The target is a DUF5611 domain-containing protein from Archaea.

Target sequence: MRNYEVKRGHGKTLEKGGLRKRLAEVFDGVSDKGDWHVASYGALQQVTVRMVSKTEIELDSQLDTTASLEVATDTHKRFNKFLEIVTGFTAKQRNTRAKAKAKAEAKAAAAQENGD

Starting minibinder sequence: QKKKELRKIAYEAMSLLEFIAQTGGIGFDEYSKLAKKLYRRMENFDDPDEFLEFFKNIIRRLLQ

All structures and effects described here come from computing and comparing models of the interface, and none is measured.

The first variant, S15T/T23V, is predicted to be deleterious, and the starting design remains the incumbent. Both substitutions lie in binder helix 1. Neither design can be placed reliably on the target, so no contacts are available to explain the loss.

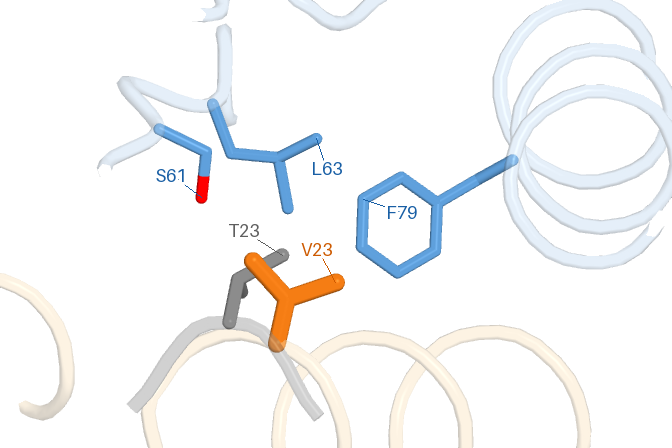
Binder T23V beside target S61, L63 and F79, with the old side chain in gray, the new one in orange and target residues in blue. The close-ups each come from a single predicted structure, whose polar contacts are dashed; the text counts only contacts that most of the models share.

With K8R/I59L, computed binding goes up, and the variant becomes the incumbent. The binder now adopts a defined position, although R8 in helix 1 makes no persistent target contact and L59 in helix 3 only grazes T65 in a target loop. These sparse contacts do not explain the gain, and neither substitution can be credited alone.

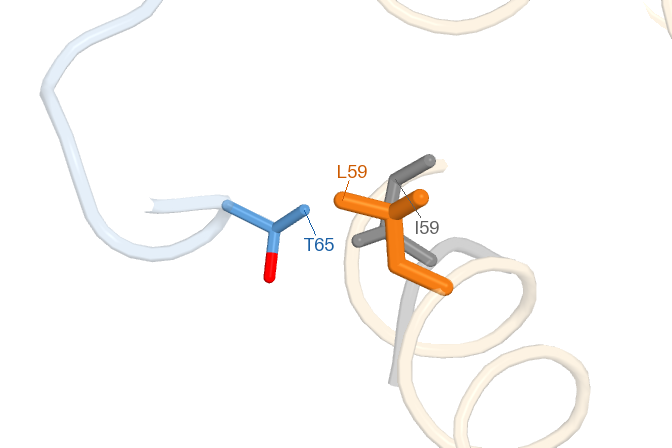
Binder I59L beside target T65.

E18Q, in helix 1, is computed to be unfavorable and is discarded. The binder's glutamate rests against target H76 and hydrogen-bonds to target N95, whereas the glutamine variant has no reliable placement. Since the two side chains are similar in size, the negative charge or the stronger hydrogen-bond acceptance of the carboxylate may matter here.

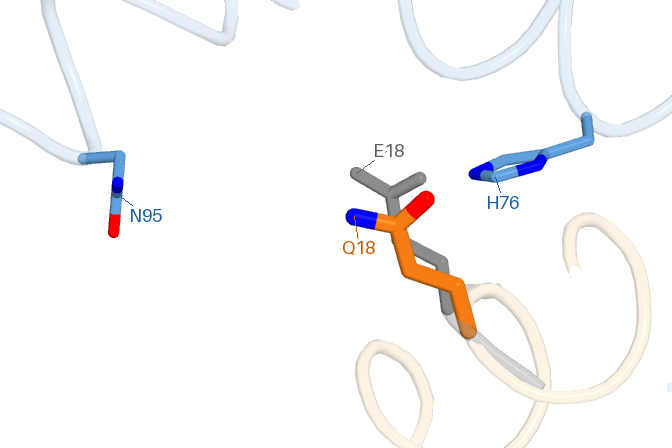
Binder E18Q with target H76 and N95.

F19V/I20M brings a large predicted loss and is not retained. In helix 1 of the incumbent, F19 sits among target L44, L63, T75, H76 and F79, while I20 lies against target T65. The variant no longer settles convincingly on the target. Valine is plausibly too small for this largely hydrophobic pocket, though the methionine may also contribute.

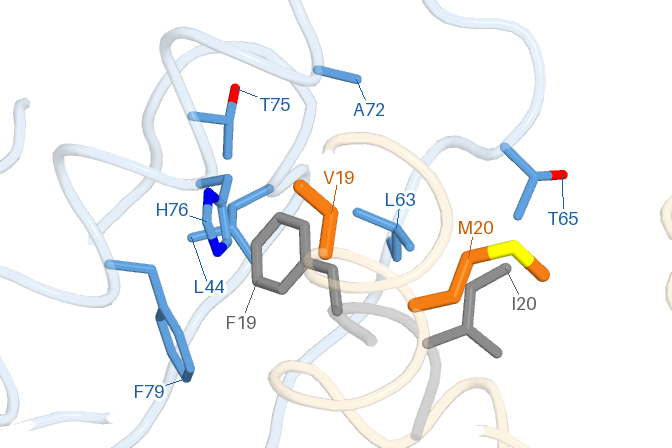
Binder F19V/I20M with target L44, L63, T65, A72, T75, H76 and F79.

F28W, in helix 2, is predicted to boost binding greatly and is carried forward. Phenylalanine contacts only target K99, but tryptophan extends along the target helix over N95, A98, K99 and A102. The broader indole presumably buries more surface against the alanines and the aliphatic part of the lysine. The gain comes despite lost contacts between binder E12 and target T73, and between binder L52 and target L69.

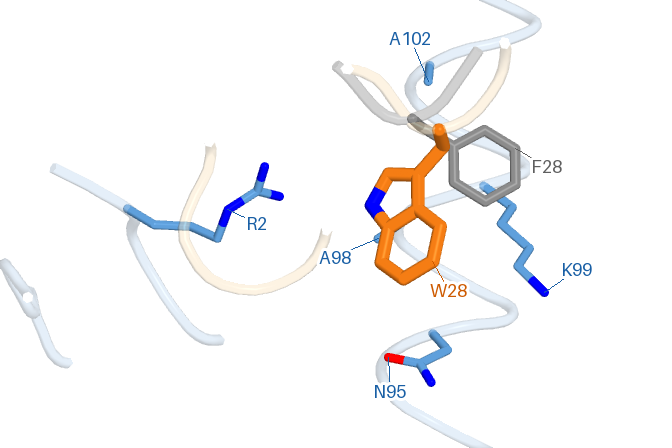
Binder F28W with target R2, N95, A98, K99 and A102.

With F19L, computed binding goes down sharply, so the phenylalanine stays. Leucine keeps the contacts with target L63, T75, H76 and F79 but does not reach L44, and binder Q22 loses its hydrogen bond to target N95. New packing of binder L16 against target A72 and binder I20 against target L63 does not compensate. The pocket appears to need the reach and flat face of the ring.

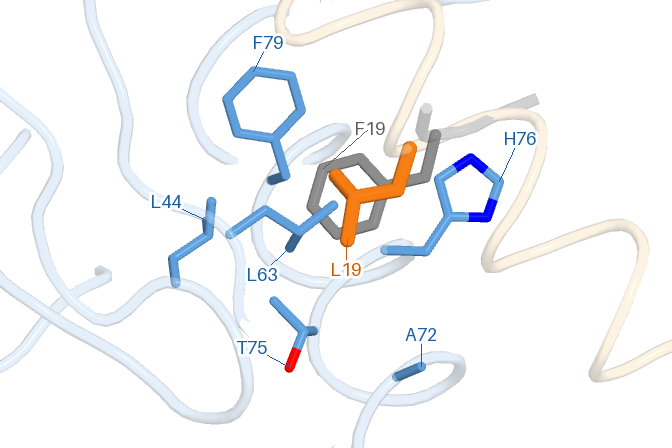
Binder F19L with target L44, L63, A72, T75, H76 and F79.

S15I/T23V is predicted to be beneficial, and both substitutions enter the incumbent. Binder position 15 trades its hydrogen bonds to target H76 for packing against T73 and H76. At position 23, threonine contacts only target F79, whereas the similarly shaped but nonpolar valine also meets S61 and L63. Elsewhere, binder L52 regains target L69, and binder E18 loses its packing against target H76. Added nonpolar contact probably underlies the gain. T23V also appeared in the unfavorable S15T/T23V, but both its partner and the background differ, so the individual contributions remain unresolved.

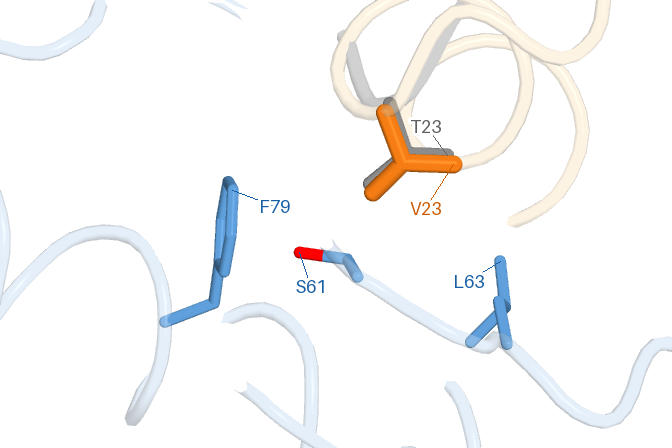
Binder T23V with target S61, L63 and F79.

The pair E12M/L59S is computed to be strongly unfavorable and is set aside. In helix 1, methionine keeps the glutamate's contact with target L69 and adds target E70, which also forms a salt bridge with binder R8. Serine at position 59, like leucine, only brushes target T65. The contacts do not account for the loss, although a small polar residue might weaken the packing of binder helix 3.

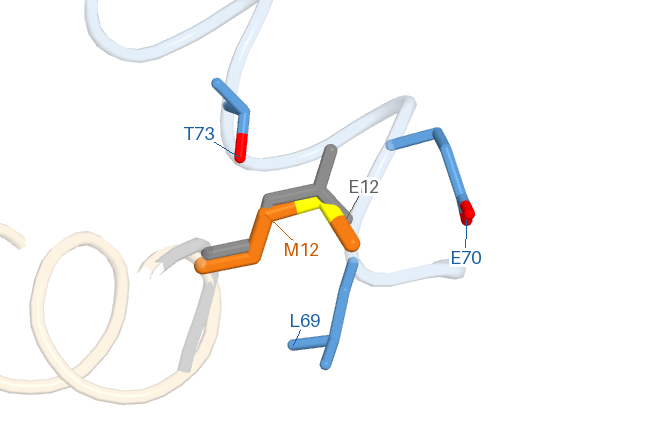
Binder E12M with target L69, E70 and T73.

I20A is predicted to diminish binding substantially, leaving the incumbent in place. Isoleucine lies against target T65, whereas alanine gives up that contact and only skims target L63. Nearby, binder I15 loses target T73, V23 loses target L63, and Q22 loses its backbone hydrogen bond to target R2. New contacts from binder I26 to target R2 and from L59 to target T65 do not offset this. The bulk of isoleucine seems to help seat helix 1 as a whole.

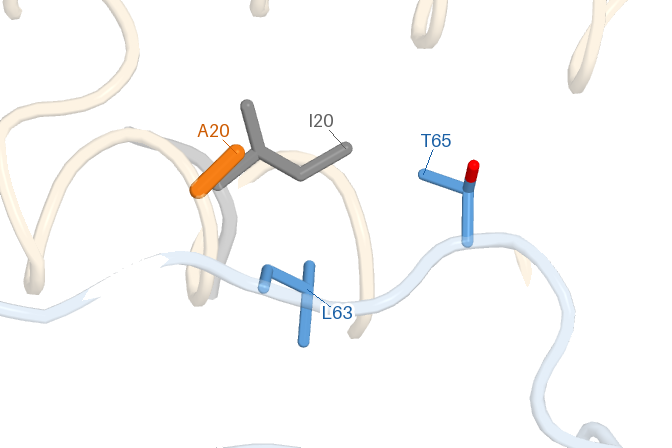
Binder I20A with target L63 and T65.

For Q22L, in helix 1, the result is a large predicted loss, and glutamine is kept. Q22 makes backbone hydrogen bonds with target R2 and Y4, further hydrogen bonds with H76, N80 and N95, and packing contacts with F79 and N95. Leucine preserves only the R2 bond and the F79 contact. In addition, binder E18 loses its bond to target N95, and W28 loses target A98 and K99. The amide, which both donates and accepts hydrogen bonds, probably anchors a polar network that a hydrocarbon side chain cannot support.

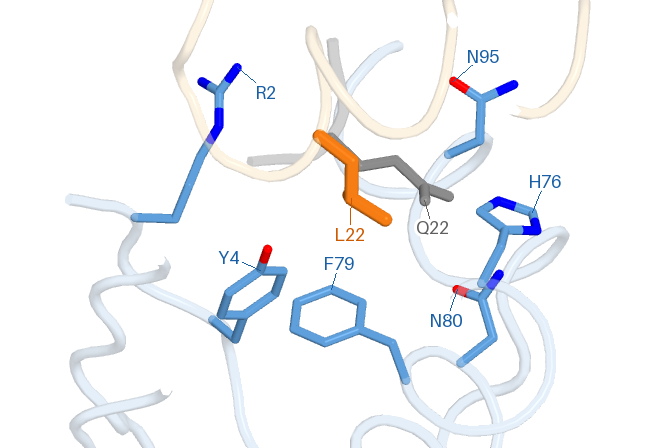
Binder Q22L with target R2, Y4, H76, F79, N80 and N95.

F19L/L52E is predicted to be highly deleterious and is rejected. Leucine at position 19 again misses target L44, while glutamate at position 52, in helix 3, still contacts target L69. Among other shifts, target H76 hydrogen-bonds to binder E18 in place of Q22. A charge beside a target leucine may be costly, but F19L alone has already produced a large loss, so the effect of L52E is uncertain.

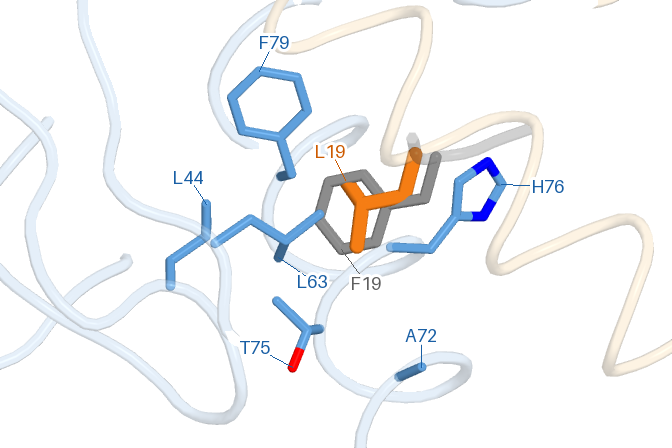
Binder F19L, from F19L/L52E, with target L44, L63, A72, T75, H76 and F79.

I9V/D29E is predicted to be neutral, and the incumbent stands. In helix 1, isoleucine and valine at position 9 both make only glancing contact with target L69. In helix 2, D29 lies at the edge of target A102, K103 and A106, and glutamate has no consistent contact. Such conservative changes are apparently tolerated at the rim of the interface.

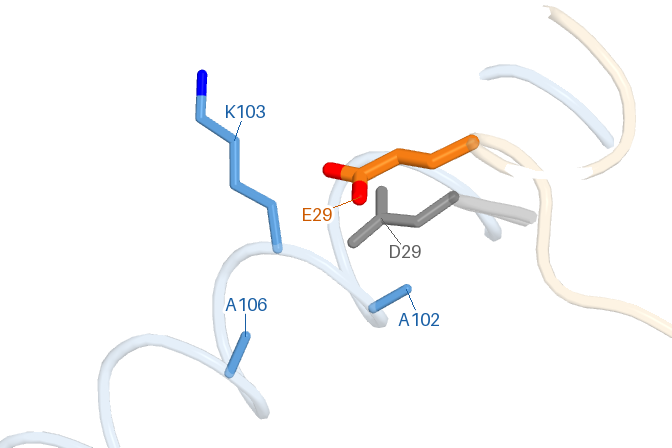
Binder D29E with target A102, K103 and A106.

When F19L is paired with R60K, computed binding falls steeply, and neither substitution is adopted. Position 60, in helix 3, has no lasting target contact as either arginine or lysine. Position 19 once more loses target L44, and binder Q22 loses its hydrogen bond to target H76, making F19L the likelier cause.

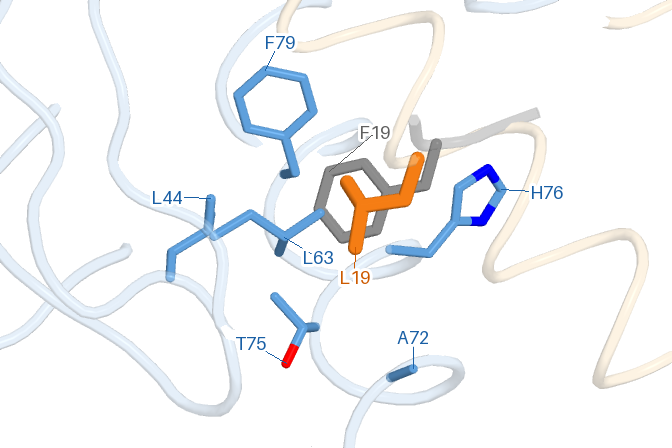
Binder F19L, from F19L/R60K, with target L44, L63, A72, T75, H76 and F79.

Y31F/L59Q is computed to be markedly unfavorable and is dropped. Without its hydroxyl, residue 31 in helix 2 goes from packing against target K99 to scarcely reaching it. Glutamine at position 59 replaces a marginal contact with a hydrogen bond to the backbone of target T65, yet binder Q22 loses its packing against target F79 and L52 loses target L69. Either substitution could be responsible, and the added hydrogen bond does not rescue the pair.

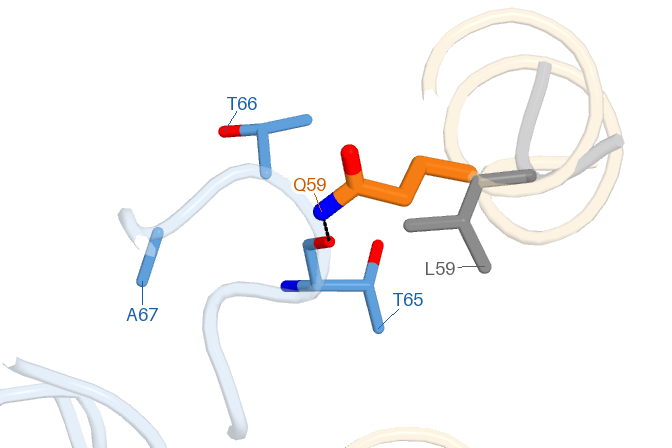
Binder L59Q with target T65, T66 and A67.

E12L/L16V, in helix 1, gives a predicted loss and is not carried forward. Leucine at position 12 extends the contact with target L69 to E70 and T73, and position 16 touches L69 both before and after. Binder I9 and F55 also gain target L69, and R8 forms a salt bridge with target E70. These additions leave the loss unexplained, though the lower helix propensity of valine may play a part.

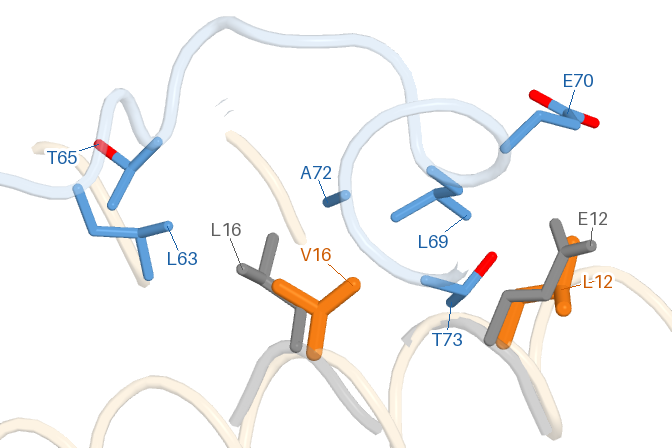
Binder E12L/L16V with target L63, T65, L69, E70, A72 and T73.

F19L alone, now in the incumbent carrying I15 and V23, is predicted to diminish binding severely and is discarded. The contact with target L44 disappears, as do the hydrogen bonds from binder Q22 to target H76 and N95 and the packing of W28 against N95. Gains at binder E18, I20 and I26 do not make up for this. Every F19L variant loses both L44 and part of the Q22 network, which suggests that filling the pocket also positions the neighboring polar contacts.

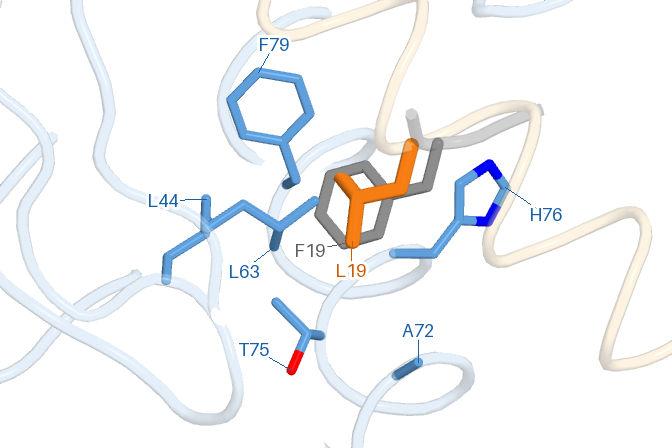
Binder F19L, in the I15/V23 background, with target L44, L63, A72, T75, H76 and F79.

The best design overall carries K8R/S15I/T23V/F28W/I59L, with a confidently modelled interface and a large predicted gain in binding over the start.

Final sequence: QKKKELRRIAYEAMILLEFIAQVGGIGWDEYSKLAKKLYRRMENFDDPDEFLEFFKNILRRLLQ

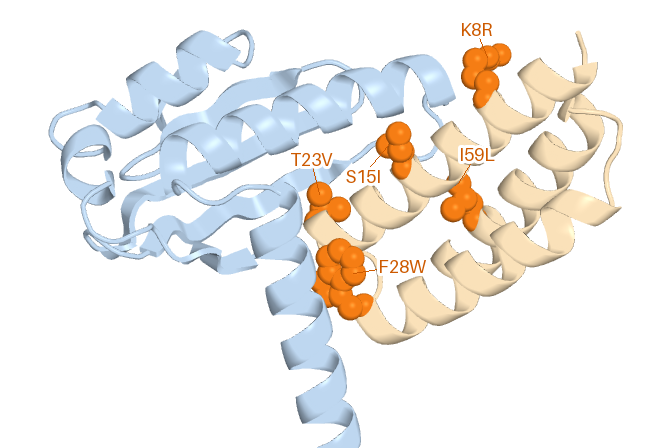
The final complex, with the target in pale blue, the binder in pale orange and the side chains that differ from the start as orange spheres.

Against this target, the predictions favor a binder whose first helix combines a hydrophobic anchor with a polar one. Position 19 is best served by phenylalanine, which reaches L44 in the target pocket lined by L63, T75, H76 and F79. Position 22 favors glutamine, hydrogen-bonded to target R2, Y4, H76, N80 and N95, with glutamate at position 18 also engaging N95. Around these anchors, the models prefer a bulky nonpolar residue at position 20 against target T65, and the nonpolar pair I15 and V23, whose benefit is seen only jointly. On helix 2, they favor tryptophan at position 28, spanning the target helix from N95 to A102.

The predictions argue against shrinking binder position 19 or 20, making position 22 nonpolar, or neutralizing position 18. They also support keeping E12, L16, Y31, L52 and L59, though less firmly, because these residues are tested only in paired substitutions. Conservative changes at positions 9 and 29 appear tolerated, while extra contacts around target L69 and E70 do not in themselves ensure better computed binding.